# Substitutions in a nanobody against an Allobacillus SPOR domain-containing protein

Target, a SPOR domain-containing protein from Allobacillus (possibly a single domain of it): MIWVKAQDQDSLLQVNQLLIKGKKIEGIIQWHPLQKWSEIVGKYDSEERAQAVLDDIFRVVEESNGHFVTYTMPEQ

Starting nanobody, numbered sequentially along the chain: QVQLQESGGGLVQAGDSLRLSCTTSGSTSVFIAMGWFRQAPGEEREFGASIRSSGSTKYADSVKGRFTISRDNAKNTVYLQMNSLKAEDTAVYYCAALLRLSPDSTELGLYWGQGTQVTVSS

This is the structural model for those sequences.
């Protein structure tokens, strides 16, 4: 699980999953077994850019030295 | 919905070996990258090992030569073979995965497991 700061927002979300939906990235917050809770955390100019952002998140997690990894979604 | 299931943790003696497994739900998922992270009591979460679909692997210095990450291509399962275990390897081990949800999907996801406890006694 990872803490994500959504684009243009000063909110932090603890997410278990990050999913690409077209040019957008959706963060999944699974607090309710009967209902999925999610937020759009980033919007990009292309699907390829959104995929690159998600790959970058994995790389940052590989290099993390922190107890709580916080990733700031790129604006572009 | 994809979930990761870690297994293989337990209590062992120093010098022993353990093999951790991380299996994804969803038979059509395409593996891009998976990794293992660990967190000892009172410490920060630490990178252990990762493997990408290219076969490229990466290891933290603290485990290099003792741990081997590998993959079963048929089952979207990743293994961490942990040899020559030491007391300082005691931690909760977490799996993380970057997956494409099907071969034809543009949907990419990053997923985390709930962790499995590994305890190494002297």

The structures and binding effects below may be plausible, but all were computed and none was measured.

## 1. L108F

The first variant replaced L108, in the binder's CDR3, with phenylalanine. The starting design had no reliable pose, so the leucine's contacts were unknown.

Carrying L108F, the binder was predicted to bind better, and it became the working design. F108 formed a backbone-to-backbone hydrogen bond with I20 on a target strand and rested against I20 and the target's helix residues Q51 and L54. The broader ring may have helped settle the loop between strand and helix, although the hydrogen bond itself needs no particular side chain.

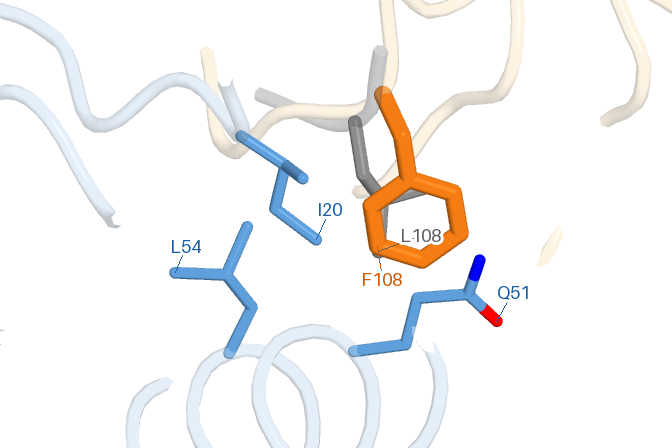
L108F beside target I20, Q51 and L54, with the old side chain in gray, the new one in orange and target residues in blue. The close-ups each come from a single predicted structure, whose polar contacts are dashed; only those that persist from model to model count as bonds in the text.

## 2. L98N

L98, also in CDR3, lay against L54 and D55 of the target helix and was changed to asparagine.

In silico, L98N lowered affinity sharply and was dropped. The variant could not be placed on the target with confidence. Asparagine is near leucine in size, but its amide pays a price for leaving water, which probably made it a poor neighbor for target L54.

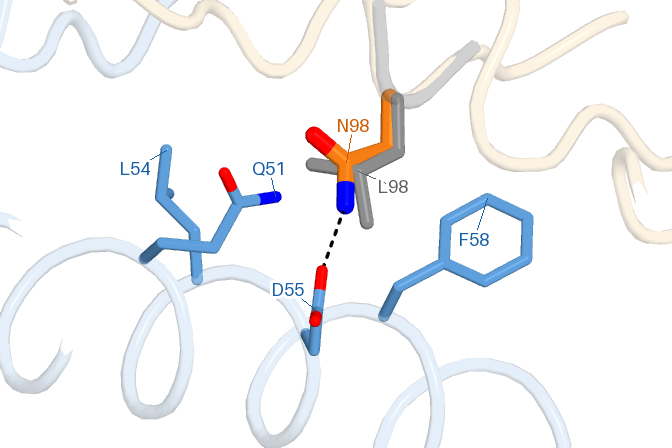
L98N with target Q51, L54, D55 and F58.

## 3. K58N

The binder's K58, in CDR2, formed a salt bridge with target E62. This variant put asparagine there.

Swapping in K58N left a much weaker predicted binder, and the lysine stayed. No dependable pose emerged. Shorter and uncharged, asparagine presumably could not replace lysine's long reach toward the glutamate.

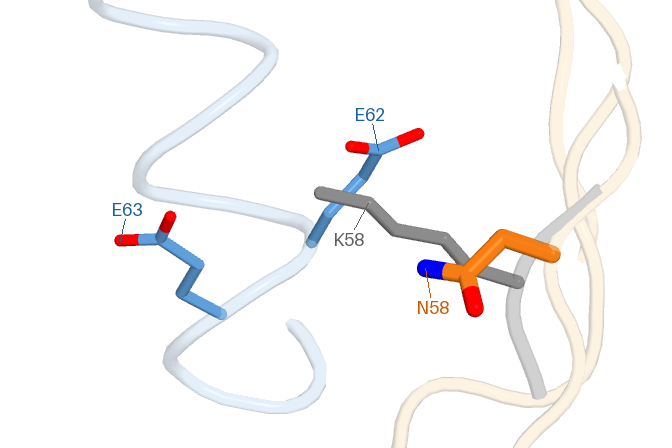
K58N near target E62 and E63.

## 4. S50T

Serine 50 of CDR2 sat against target F58 and E62 and hydrogen-bonded to E62. It was replaced with threonine.

With S50T, the binder was expected to bind far worse than the working design, which kept its serine. The variant's placement was uncertain. Threonine retains the hydroxyl, so its extra methyl group may have crowded a tight spot or turned that hydroxyl away from E62. A conservative substitution is not always a gentle one.

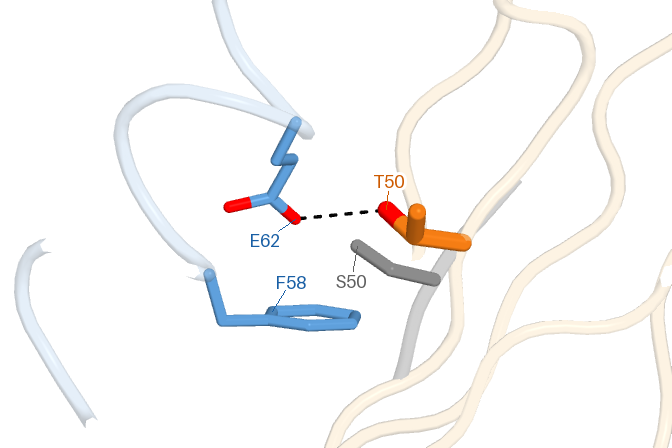
S50T with target F58 and E62.

## 5. A33P and R100K

This variant combined A33P in CDR1 with R100K in CDR3. A33 had touched target F58, and R100 had hydrogen-bonded to target Q51.

Together, the substitutions greatly reduced computed affinity, and neither was kept. No convincing binding arrangement remained. Proline restricts the backbone and removes its amide hydrogen, while lysine keeps arginine's charge but loses some reach and hydrogen-bonding capacity. Either could have been responsible.

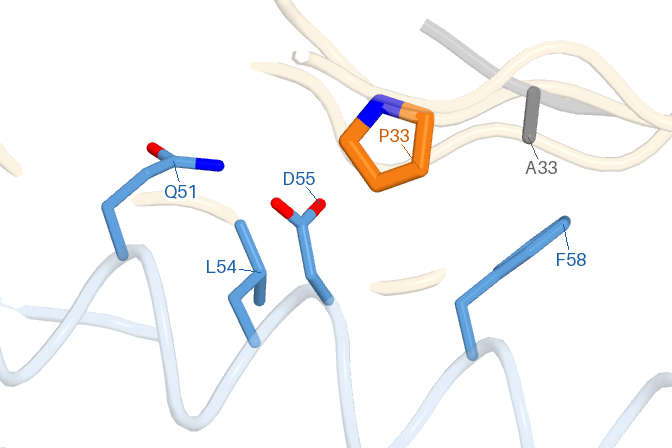
A33P with target Q51, L54, D55 and F58.

## 6. G109F

G109 in CDR3 only grazed target L18, L19 and L54. The substitution gave it a phenylalanine ring.

Introducing G109F made the binder far weaker in the prediction, so glycine was retained. The variant lacked a reliable pose. The binder residues on either side both hydrogen-bonded to the target's backbone, holding this position close to the strand, and there was probably no room for a ring. Light contact need not mean empty space.

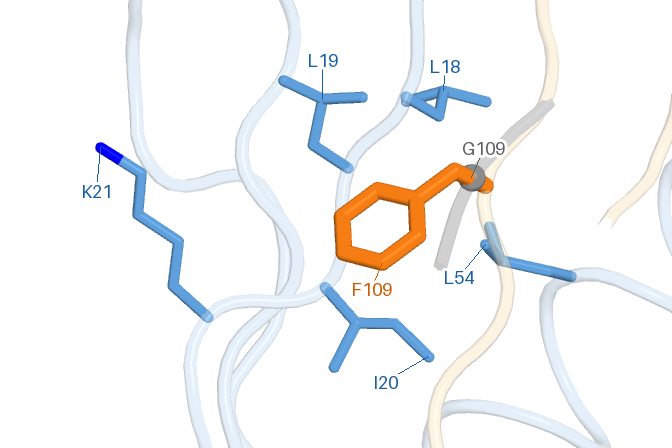
G109F laid onto the earlier design's pose, with target L18, L19, I20, K21 and L54.

## 7. L110F

L110 in CDR3 made a backbone-to-backbone hydrogen bond with target L18 and nestled against target L18, I57 and F58. It was changed to phenylalanine.

Carrying L110F, the binder was predicted to bind about as well as the working design, which remained unchanged. F110 kept the same bond and neighbors, and the binder's K58 additionally leaned against target E62. This hydrophobic patch apparently accommodated either side chain without rewarding the larger one.

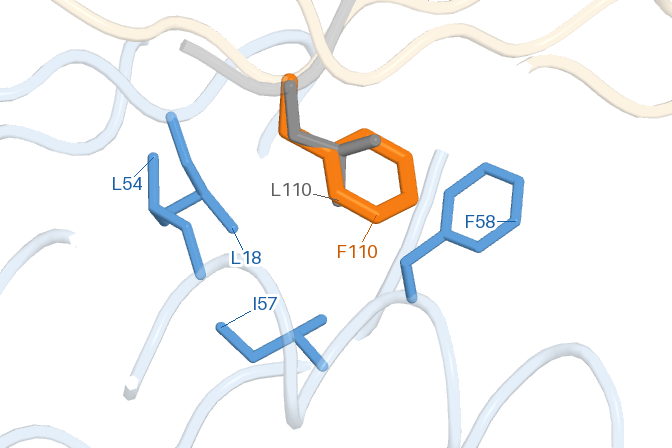
L110F among target L18, L54, I57 and F58.

## 8. G35R and R52G

Here G35 in CDR1 became arginine and R52 in CDR2 became glycine. G35 had just brushed target F58. R52 had formed salt bridges with target D55 and E62, while lying near the like charge of target R59.

In silico, the pair cut affinity heavily and was discarded. No trustworthy pose was found. Removing the salt bridges could explain this, as could forcing a long, charged side chain in beside target F58. The two effects could not be separated.

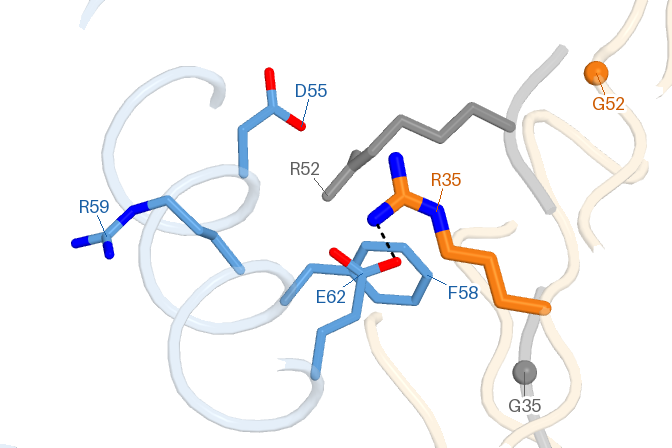
G35R and R52G with target D55, F58, R59 and E62.

## 9. L98Q

This variant returned to the binder's L98, which contacted target L54 and D55, and substituted glutamine.

Swapping in L98Q gave a far weaker modelled binder, and leucine stayed. The complex again had no well-defined arrangement. Since amides of two different lengths fared alike, the position likely depended on leucine's nonpolar surface or branched shape.

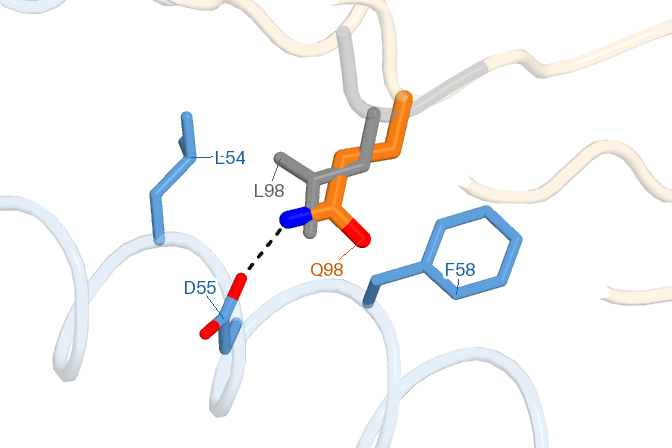
L98Q with target L54, D55 and F58.

## 10. R52E

The binder's R52, which bridged target D55 and E62 close to target R59, was changed on its own to glutamate.

With R52E, predicted binding was much worse, so the working design kept arginine. The variant could not be positioned reliably. Glutamate might have paired with target R59, but it would also have faced two acidic residues. The result suggested that this part of the helix preferred a positive partner, consistent with the earlier variant containing R52G.

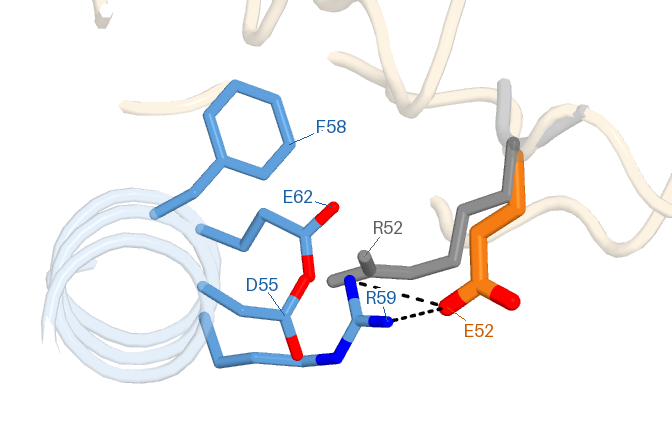
R52E with target D55, F58, R59 and E62.

## 11. A96M

A96, at the base of CDR3, made only glancing contact with target F58. Methionine took its place.

In silico, A96M raised affinity greatly, and this variant became the working design. M96 lay against target F58 and V61, and the binder's K58 gained contact with target E62. In the framework, F37 lost touch with target V61, and E44 lost its contact with target F68 and its hydrogen bond to that residue's backbone. The flexible, nonpolar methionine probably filled space that alanine had left open, outweighing those losses.

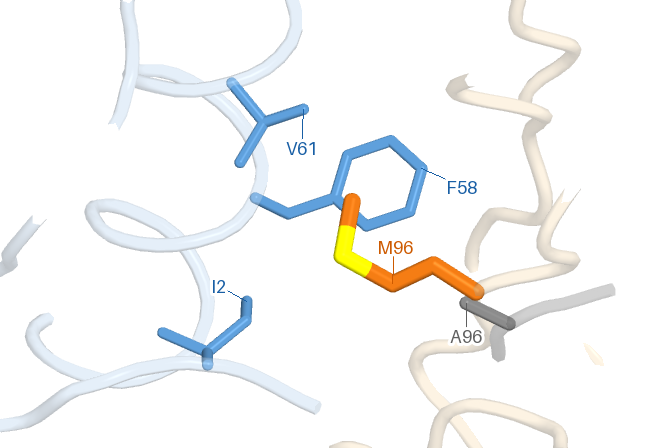
A96M with target I2, F58 and V61.

## 12. S54G

The binder's S54, in CDR2, had no lasting contact with the target and was replaced with glycine.

Swapping in S54G left an about equally good predicted binder, and the substitution was not carried forward. G54 did not engage the target either, which likely explained why removing the side chain mattered little.

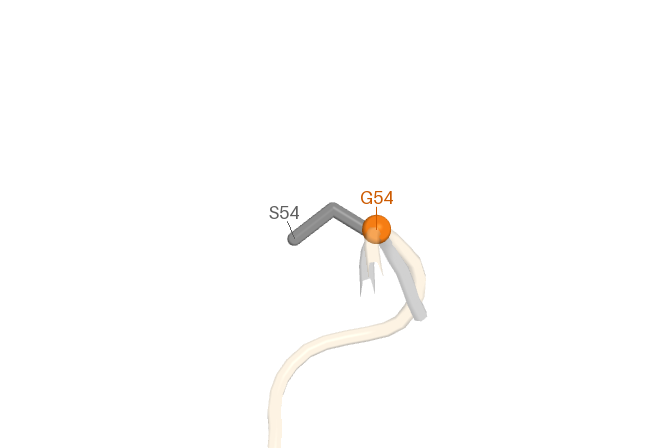
S54G, with no target residue close enough to be drawn.

## 13. L110V and Y111R

Two adjacent CDR3 residues changed, L110 to valine and Y111 to arginine. In the working design, L110 hydrogen-bonded backbone to backbone with target L18 and touched L18 and I57. Y111 lay over target Q17 and L19.

Carrying both substitutions, the binder was predicted to bind far worse, and they were dropped. Its pose became unreliable. Valine may have been too short for the patch that accepted leucine and phenylalanine, or arginine may have covered the strand less well than tyrosine's flat ring. Neither was tested alone.

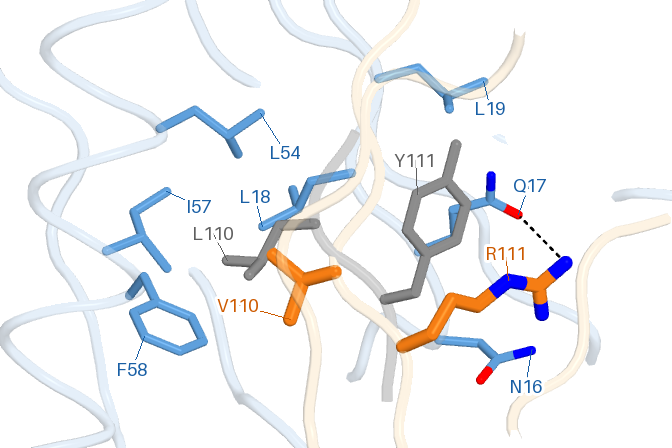
L110V and Y111R with target Q17, L18, L19 and I57 among the surrounding residues.

## 14. D104G and F108N

This variant paired D104G with F108N, both in CDR3. D104 had no persistent target contact. F108 made its backbone hydrogen bond with target I20 and touched target I20 and Q51.

Together they raised computed affinity, giving a new working design. The backbone of G104 hydrogen-bonded to target E47, while N108 kept the bond and contact with I20 but no longer touched Q51. The binder's R100 now lay against Q51 and took over the salt bridge to target D55 from R52, which settled against target F58.

Glycine may have let the loop approach E47 by adding flexibility and removing a like charge, though neither substitution could be credited alone. A ring at 108 was evidently dispensable in this setting.

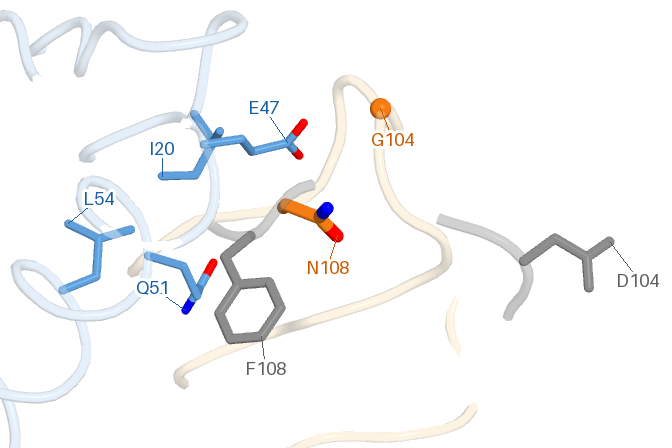
F108N and D104G with target I20, E47, Q51 and L54.

## 15. S54G and M96A

This variant combined S54G in CDR2 with M96A in CDR3. The binder's S54 still had no steady target contact, whereas M96 rested on target F58 and V61.

Swapping in the pair left a much weaker predicted binder, and the working design stood. G54 remained out of contact, A96 only skimmed target F58, and the pose shifted. The binder's R45 lost its hydrogen bond to the backbone of target M1, its F47 left target V61, and its W112 left target Q17. Because S54G alone had made little difference earlier, losing methionine was the likely cause.

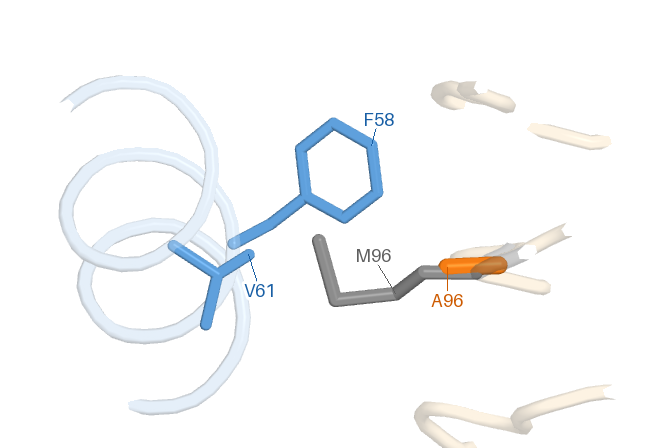
M96A with target F58 and V61.

## 16. R100N

R100 in CDR3, which lay against target Q51 and formed a salt bridge with target D55, was changed to asparagine.

With R100N, the binder was expected to bind worse, so arginine was kept. N100 made no consistent contact. The binder's T106 gained a hydrogen bond to target E47, but G104 lost its own, and N108 no longer rested against target I20. The short, neutral side chain probably could not reach the helix as arginine had, allowing the loop to rearrange.

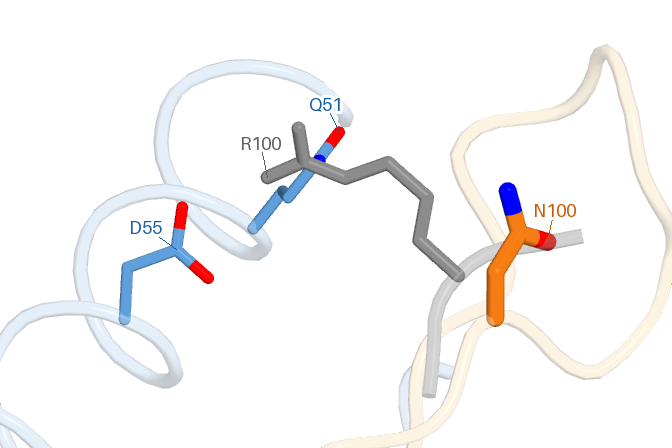
R100N with target Q51 and D55.

## The final design and what the target favors

The best design was variant 14, which differed from the start by A96M, D104G and L108N. Its predicted binding was far better than the start's, and its interface was modelled with moderate confidence.

Final sequence: QVQLQESGGGLVQAGDSLRLSCTTSGSTSVFIAMGWFRQAPGEEREFGASIRSSGSTKYADSVKGRFTISRDNAKNTVYLQMNSLKAEDTAVYYCMALLRLSPGSTENGLYWGQGTQVTVSS

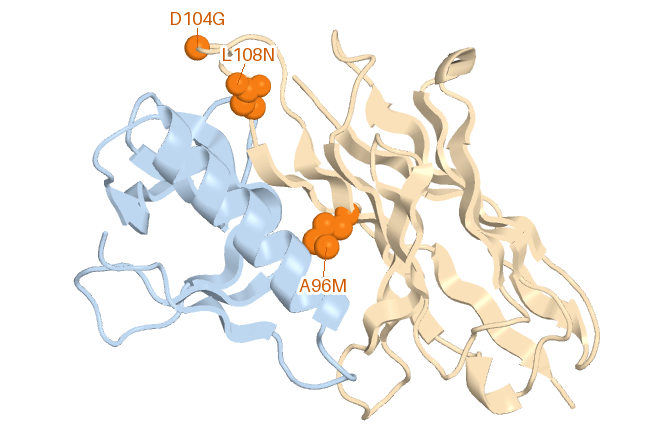
The whole final complex, with the target in pale blue, the binder in pale orange and the side chains that differ from the start as orange spheres.

The predictions favored nonpolar side chains against the target helix: methionine at binder position 96 for target F58 and V61, and leucine at 98 for target L54. The helix's acidic residues called for long, positive partners, with binder R100 at D55 and binder R52 and K58 at E62, alongside the small hydroxyl of binder S50.

Along the target strand, the predictions favored backbone pairing of binder positions 108, 110 and 112 with target I20, L18 and N16. Glycine suited 109, either leucine or phenylalanine suited 110, and Y111 covered target Q17 and L19. Asparagine served at 108 when accompanied by glycine at 104. The binder's framework residues E44, R45, F47 and W112 also contributed contacts, but were never substituted.

The changes to avoid, by these predictions, were amides at binder position 98, alanine at 96, a ring at 109, even an added methyl at 50, and removal or reversal of the positive charge at 52, 58 or 100. The pairs A33P with R100K, G35R with R52G, and L110V with Y111R were also disfavored, though their individual effects remained unresolved.